# Nanobody variants against a DUF2750 domain-containing protein

A tyrosine in a loop is the centerpiece of the site on this target, a DUF2750 domain-containing protein from Micromonosporaceae. All structures and outcomes here are computed predictions, and none has been measured.

Target sequence: MTTSAAHAAAFRRELPDAGEVWTVLEDGAYIAPHKRTGQRAMPFWSRQSRAQKVVAQVPAYQGLDVISIPLEEWLGDLLPWLIQEDILVGVNWSGNRATGYDVDPRQVIDWFVPSRVLG

Starting nanobody: EVQLVESGGGLVQPGGSLTLSCAASGFTFSNSYMAWYRQAPGKKRELVAYITADGSTNYMDSVKGRFTISRDNAKNSVYLQMNSLRAEDTAVYYCAKILPFVSNPTEEFVPYWGQGTLVTVSS

Modelled complex:
């Protein structure tokens, strides 16, 4: 069992009911930290409390502003931009180092948008 | 494809006025955040003003009270009315589609830029 898998499952379960997704701004701007692989990822949380915990626990996140994005605008506007820029979706990052799964934004859209019937 | 096409730039004397226009296509305009940036010779490109999807506006301090950003969703257009122009307003002005929900739309995270229109304020 991995903590990252549990947090990713919670993200998928919680987000539709919440109707909004949480992220952080640094001085009013989104952040997309680089991973060890060199890829960037933008963090998102399924609850305000999850984001607030990271801001409280992780020194690099101290002072960042937690904001919400309506789910429809996240799926329809922000995630397409992440696709364009090859930025991954950080899913419910947690712990003292703010780690977790990073998922292709195309796959994230598929989780929350009913697939059209192919054909 | 996303296109942003600016117009309305030109030569104007100090104290004069100009209206810049930006015609947008290739995305859902009515839920977008739009902005004007400018770049003077030898300077970094800087935010001038932005307007949210619901019409809320924000301005850099040096243009407050002189410039007005507005939008017309029926025409997929954003405007910058510039009054009381000064020599320091001389720059290339760029229309931009910016990411939503920011209060400091940094240049790094601007998805789309227009080609720019030159405004020259000459004494």
């Amino acid at each position: 069992m991995t903590t990252s898998a549990a947090h990713a499952a919670a993200f998928r379960r919680e987000l539709p009911d919440a109707g909004e997704v949480w992220t952080v701004l640094e001085d009013g701007a989104y952040i997309a930290p680089h991973k060890r692989t060199g890829q960037r990822a933008m963090p998102f949380w399924s609850r305000q409390s999850r984001a607030q915990k990271v801001v409280a626990q992780v020194p690099a996140y101290q002072g960042l502003d937690v904001i919400s994005i309506p789910l429809e605008e996240w799926l329809g506007d922000l995630l397409p931009w992440l696709i364009q820029e090859d930025i991954l979706v950080g899913v419910n990052w947690s712990g003292n180092r703010a780690t977790g799964y990073d998922v292709d934004p195309r796959q994230v859209i598929d989780w929350f948008v009913p697939s059209r019937v192919l054909g | 494809e996303v296109q942003l096409v600016e117009s309305g730039g030109g030569l104007v004397q100090p104290g004069g006025s100009l209206t810049l226009s930006c015609a947008a296509s290739g995305f859902t305009f009515s839920n977008s955040y739009m902005a004007w940036y400018r770049q003077a010779p030898g300077k970094k490109r800087e935010l001038v003003a932005y307007i949210t999807a619901d019409g809320s506006t924000n301005y850099m301090d040096s243009v407050k009270g002189r410039f007005t950003i507005s939008r017309d969703n029926a025409k997929n257009s954003v405007y910058l009315q510039m009054n009381s122009l000064r020599a320091e307003d001389t720059a290339v002005y760029y229309c931009a589609k910016i990411l939503p929900f920011v209060s400091n739309p940094t240049e790094e995270f601007v998805p789309y830029w227009g080609q720019g229109t030159l405004v020259t304020v000459s004494s």

Numbering is sequential along each chain and follows no antibody scheme. The target's Tyr30 shares its loop with Asp27, Gly28 and Ala29. The site also takes in a strand carrying Ile67, Ile69 and Pro70, and a helical surface formed by Glu73, Asp77, Leu78, Trp81 and Gln84. The nanobody engages it mainly through its third binding loop, CDR3. Each step mutates the running best, initially the starting design, and is compared with it.

## Step 1: L99I and N104F

L99I with N104F ranks far worse than the start. Binder Leu99 nestles against target Tyr30, Leu78 and Trp81, while Asn104 hydrogen-bonds to the target backbone at Asp27 and Gly28. The variant cannot be placed reliably. Isoleucine branches closer to the backbone and phenylalanine lacks a polar amide, so either could be responsible.

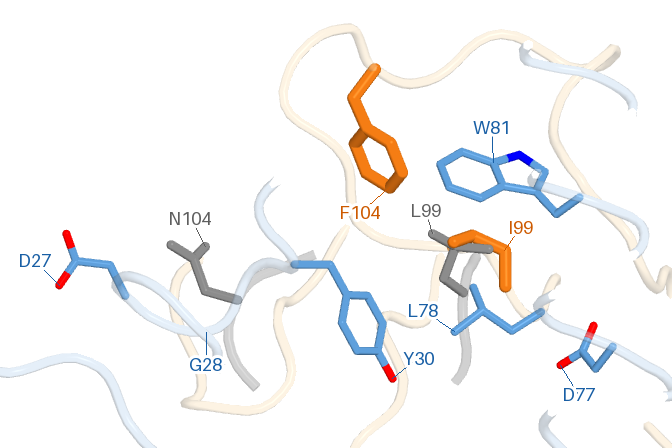
L99I and N104F near target Asp27, Gly28, Tyr30 and Trp81, with old side chains gray, new ones orange and target residues blue. Throughout, dashed lines are the polar contacts of just the one model drawn; a bond that most other predictions lack is treated as absent in the text.

## Step 2: T106W and P111T

The calculation strongly disfavors T106W with P111T. Binder Thr106 only grazes target Ala29, and Pro111 rests on target Trp81. No dependable complex emerges, perhaps because tryptophan is too bulky or threonine fits poorly beside the helix.

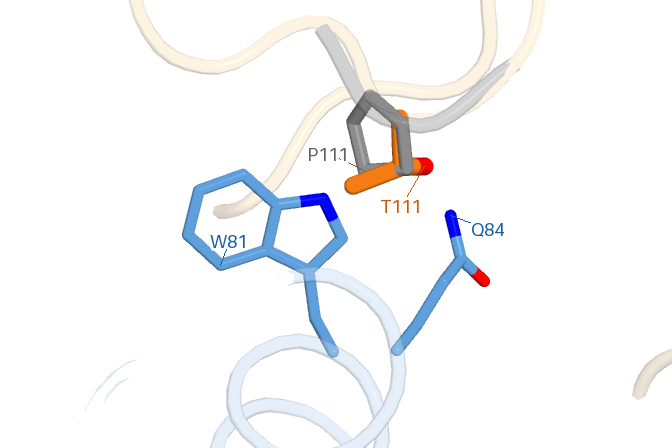
P111T overlaid on the earlier pose, beside target Trp81 and Gln84.

## Step 3: L99I and V102H

L99I with V102H underperforms badly in silico. Binder Leu99 and Val102 both lie against target Tyr30, and their replacements have no trustworthy placement. L99I is shared with step 1, which casts suspicion on it, but the larger, more polar histidine could also disturb this packing.

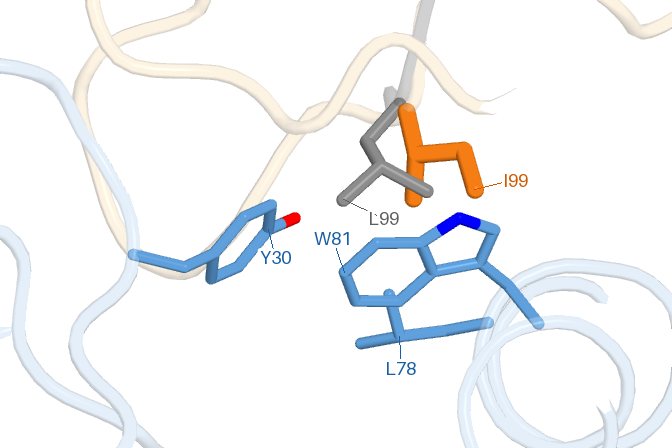
L99I overlaid on the earlier pose, among target Tyr30, Leu78 and Trp81.

## Step 4: N31T and P111S

N31T with P111S ranks far better, and both mutations carry forward in the new running best. In the binder's CDR1, Asn31 scarcely reaches target Asp77, whereas Thr31 packs against and hydrogen-bonds to target Glu73. Ser111 gives up proline's packing on target Trp81 and only brushes Asp77, Trp81 and Gln84. Binder Phe109 also gains contact with target Ala29.

The threonine hydroxyl suits a carboxylate, and serine may let CDR3 settle differently, but their contributions cannot be separated.

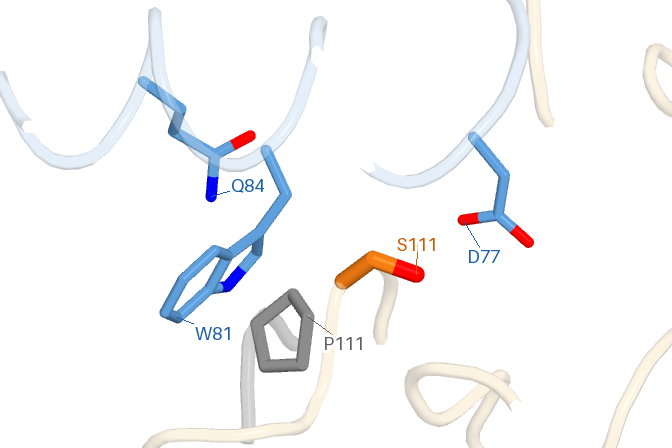
P111S beside target Asp77, Trp81 and Gln84.

## Step 5: P100T and F101N

P100T with F101N is heavily disfavored against the running best. Binder Pro100 leans on target Asp77 and makes a backbone hydrogen bond to Tyr30, while Phe101 covers target Ile67, Ile69 and Pro70. The new contacts are uncertain, but a small polar asparagine seems ill suited to that hydrophobic strand.

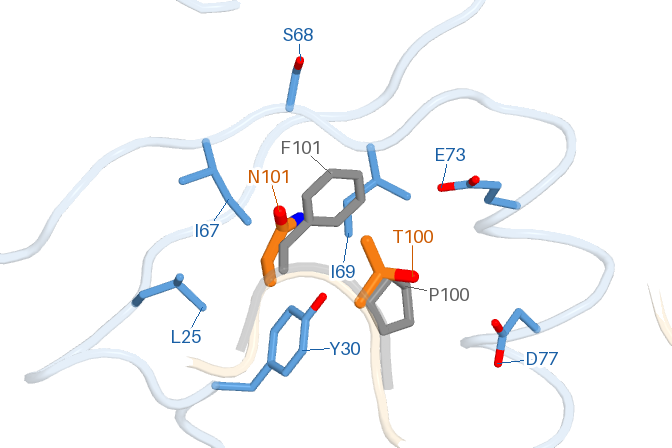
P100T and F101N overlaid on the earlier pose, near target Tyr30, Ile67, Ile69 and Asp77.

## Step 6: F101M and S103D

With F101M and S103D, the design ranks far worse. Binder Phe101 lies on the target strand, and Ser103 pairs backbone to backbone with target Gly28. The variant has no reliable orientation. Methionine may lack the necessary flat surface, or aspartate may be repelled by target Asp27.

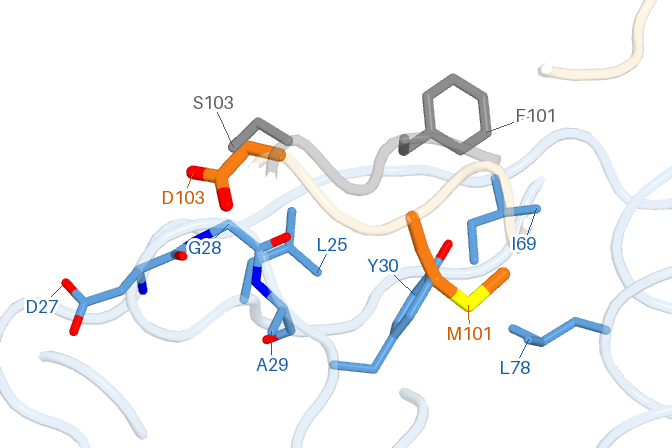
F101M and S103D overlaid on the earlier pose, near target Asp27, Gly28, Tyr30 and Ile69.

## Step 7: P100A and S103D

P100A with S103D underperforms by a wide margin in silico. The original residues hydrogen-bond through their backbones to target Tyr30 and Gly28. The replacements could in principle do likewise, yet no convincing complex results, suggesting that loop shape or charge matters.

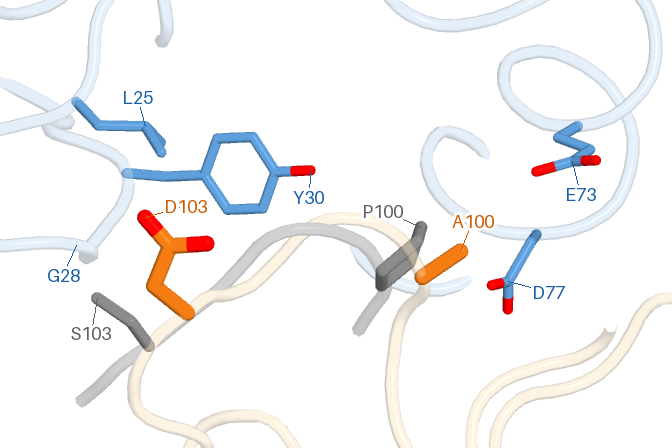
P100A and S103D with target Gly28, Tyr30 and Asp77.

## Step 8: P100M and F101T

P100M with F101T ranks much worse. The binder loses both the proline ring against target Asp77 and the aromatic ring over the target strand, and its position becomes uncertain. A looser loop with less hydrophobic cover at position 101 is a plausible cause.

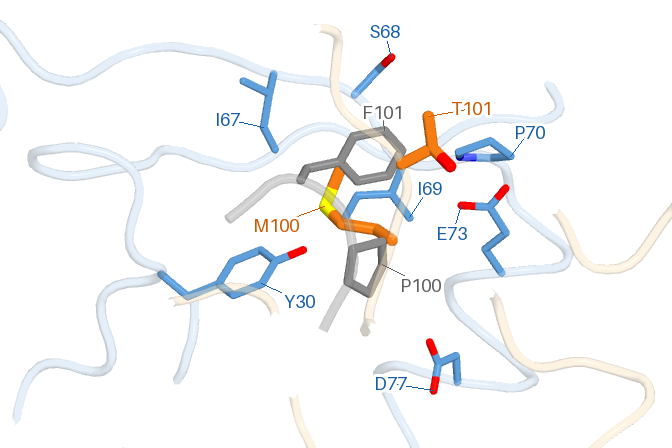
P100M and F101T with target Tyr30, Ile69, Pro70 and Asp77.

## Step 9: T31Q and N104Y

The calculation sharply disfavors T31Q with N104Y. In the running best, Thr31 hydrogen-bonds to target Glu73, and Asn104 pairs with the backbone of target Gly28. Neither replacement can be located with confidence. Glutamine may be too long for the first contact, or tyrosine too large for the second.

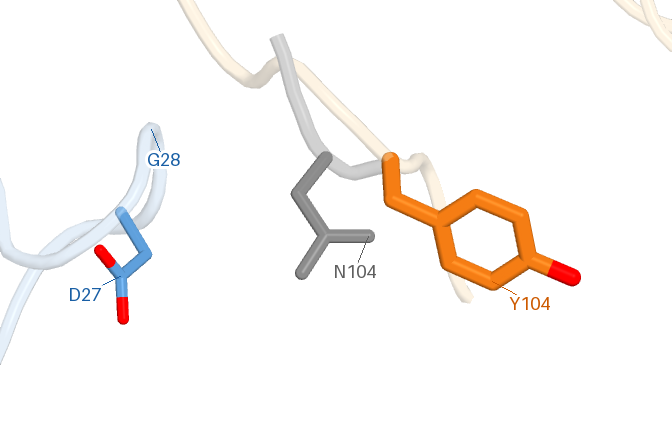
N104Y beside target Asp27 and Gly28.

## Step 10: F101Y and F109Y

F101Y with F109Y ranks worse than the running best. Binder Tyr101 keeps the strand contacts and adds a hydrogen bond to target Glu73. Tyr109 retains phenylalanine's contacts with target Ala29 and Trp81 but loses Tyr30, and binder Asn104 loses its backbone bond to target Gly28. The added hydrogen bond apparently does not make up for a poorer fit along the target loop.

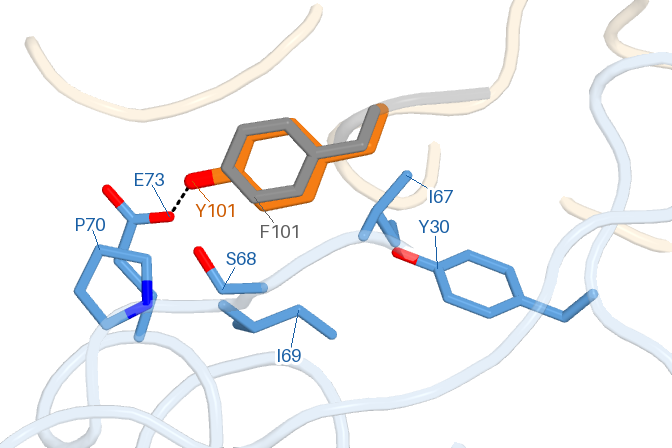
F101Y with target Ile67, Ile69, Pro70 and Glu73.

## Step 11: P100R and N104R

In silico, P100R with N104R greatly underperforms. Binder Pro100 meets target Tyr30 and Asp77, and Asn104 meets Gly28, but the arginines find no dependable arrangement. Although the site is acidic, positive charge at these positions seems no substitute for fit.

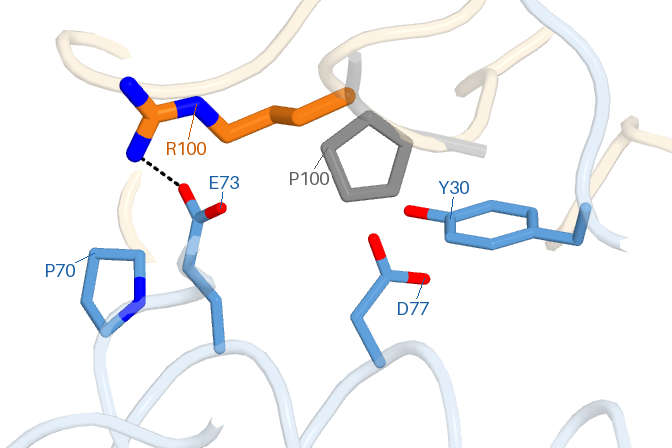
P100R with target Tyr30, Pro70, Glu73 and Asp77.

## Step 12: F101W and F109V

F101W with F109V is strongly disfavored. Binder Phe101 covers the strand, while Phe109 spans target Ala29, Tyr30 and Trp81. The variant's contacts are unresolved. Tryptophan could crowd the strand, and valine could be too short to reach the target loop.

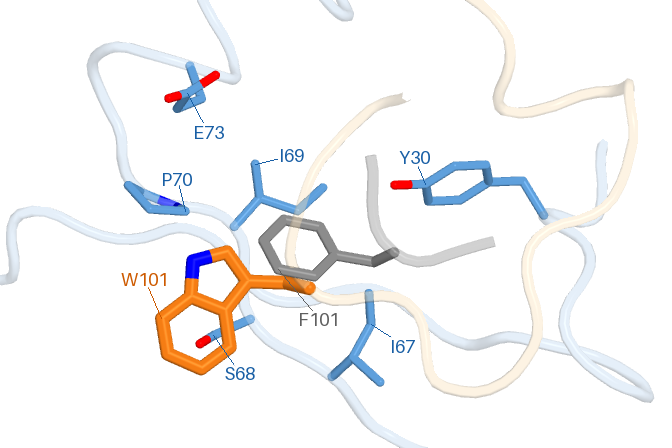
F101W with target Ile67, Ile69, Pro70 and Glu73.

## Step 13: P100R and F109L

Pairing P100R with F109L ranks far worse. Both original residues touch target Tyr30, and the variant yields no credible complex. Since P100R also appears in step 11, this says little about leucine at binder position 109 by itself.

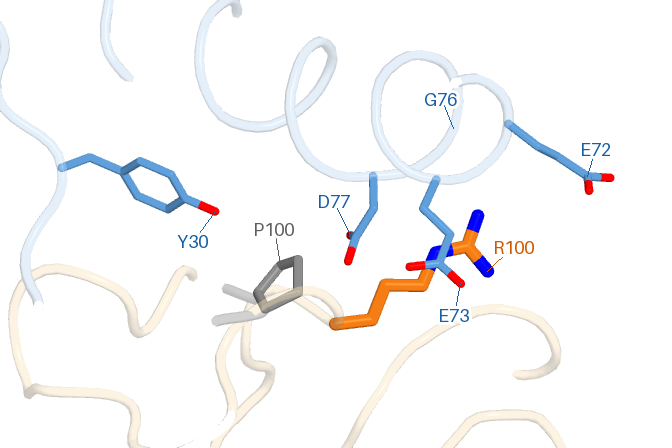
P100R with target Tyr30, Glu72, Glu73 and Asp77.

## Step 14: N104T and E108L

N104T with E108L underperforms severely in silico. Binder Asn104 and Glu108 make backbone hydrogen bonds with target Gly28 and Trp81, respectively. The variant is not reliably placed, and these backbone contacts alone do not explain the drop.

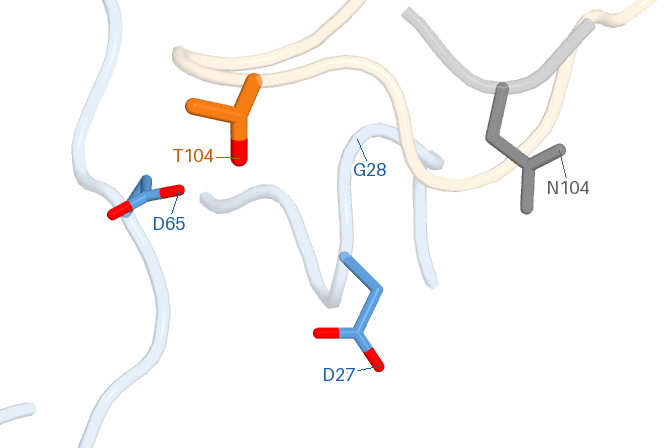
N104T overlaid on the earlier pose, near target Asp27, Gly28 and Asp65.

## Step 15: P100Q and V102I

The calculation heavily disfavors P100Q with V102I. Binder Pro100 and Val102 both engage target Tyr30, and where their replacements sit is unclear. Isoleucine adds just one carbon, so losing proline's rigidity seems the likelier cause, though crowding remains possible.

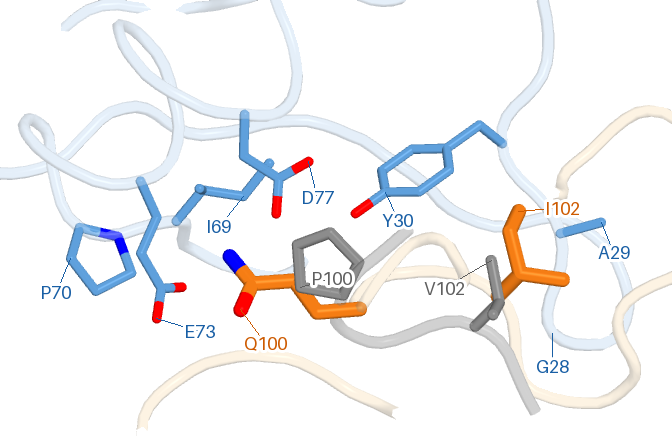
P100Q and V102I overlaid on the earlier pose, near target Ala29, Tyr30 and Asp77.

## Step 16: N104T and F109I

N104T with F109I ranks much worse. Binder Asn104 lies along target Gly28 and Phe109 against Ala29, Tyr30 and Trp81, while the variant has no well-defined docking. Both new side chains branch next to the backbone, which may distort CDR3.

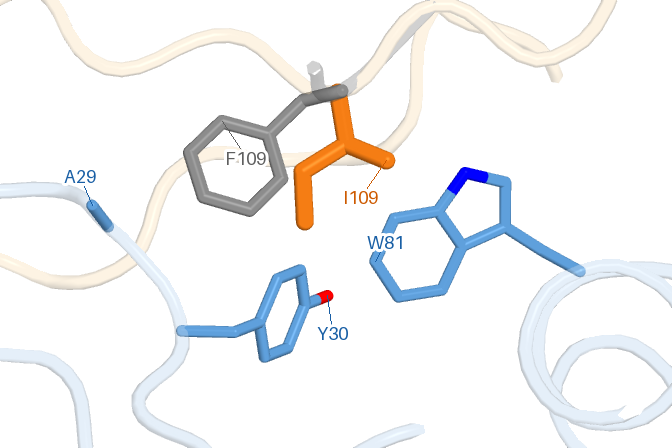
F109I overlaid on the earlier pose, beside target Ala29, Tyr30 and Trp81.

## Step 17: S103T and F109M

S103T with F109M greatly outperforms the running best in silico, and both mutations are kept. Binder Thr103 preserves serine's backbone bond to target Gly28. Met109 stays against target Ala29 and Tyr30 but leaves Trp81. Binder Ser111 now packs against that tryptophan and gains a backbone hydrogen bond to target Gln84.

Flexible methionine may let CDR3 settle closer to the helix, and threonine may steady the backbone pairing. Neither mutation is tested alone.

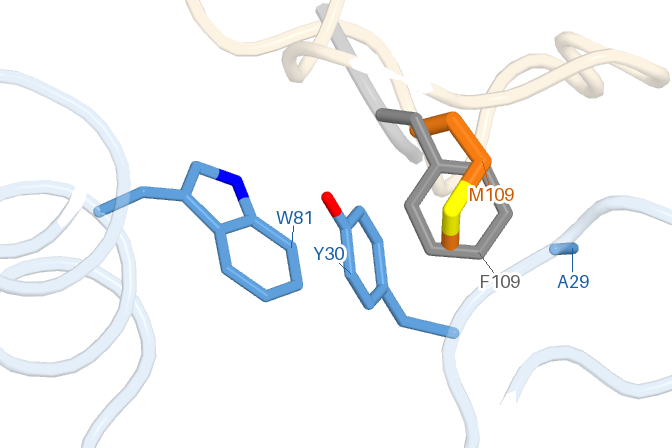
F109M beside target Ala29, Tyr30 and Trp81.

## Step 18: P100Y and N104H

P100Y with N104H ranks far worse than the new running best. There, binder Pro100 still contacts target Tyr30 and Asp77, and Asn104 hydrogen-bonds to the backbone of target Asp27 and Gly28. The variant cannot be positioned with confidence, possibly because the aromatic rings are too large for these close contacts.

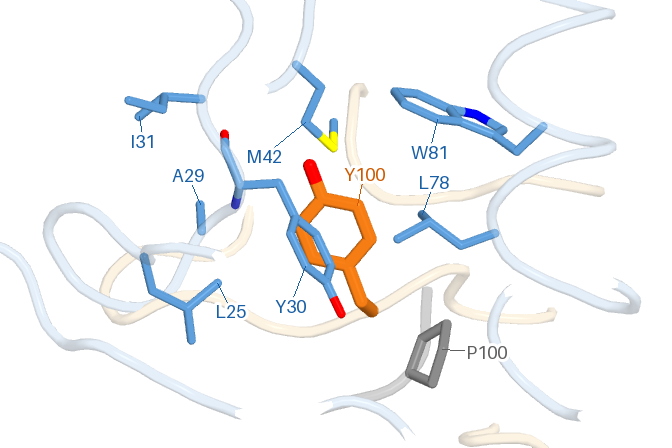
P100Y overlaid on the earlier pose, near target Tyr30, Leu78 and Trp81.

## The resulting design

The best design overall comes from step 17. It carries N31T, S103T, F109M and P111S, ranks far better than the start, and has a confidently predicted interface.

Final sequence: EVQLVESGGGLVQPGGSLTLSCAASGFTFSTSYMAWYRQAPGKKRELVAYITADGSTNYMDSVKGRFTISRDNAKNSVYLQMNSLRAEDTAVYYCAKILPFVTNPTEEMVSYWGQGTLVTVSS

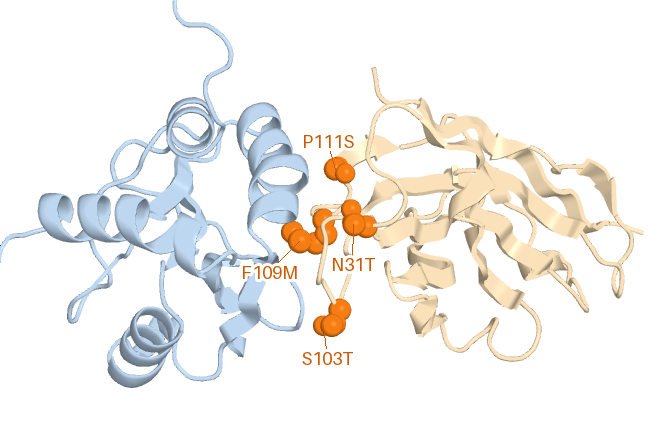
The whole final complex, with the target pale blue, the binder pale orange and side chains that differ from the start as orange spheres.

## What this target wants from a binder

The predictions favor a hydrophobic CDR3 fitted around target Tyr30. Binder Leu99 links that tyrosine to target Leu78 and Trp81, with compact Val102 and flexible Met109 also against Tyr30. Rigid Pro100 rests on target Asp77, and aromatic Phe101 covers target Ile69, Pro70 and Glu73.

Around this core, they favor small polar side chains: binder Thr103 and Asn104 along the target backbone at Asp27 and Gly28, Thr31 against target Glu73, and Ser111 beside target Trp81 and Gln84. Binder Lys97, which is never varied, supplies a salt bridge to target Asp77.

The calculation disfavors every variant that replaces binder Leu99, Pro100, Phe101, Val102 or Asn104, including those that add arginine near the target's acids. Variants with aspartate at binder position 103, or tyrosine, valine, leucine or isoleucine at 109, also rank worse. Because all mutations come in pairs, these cautions apply most firmly to the combinations tried.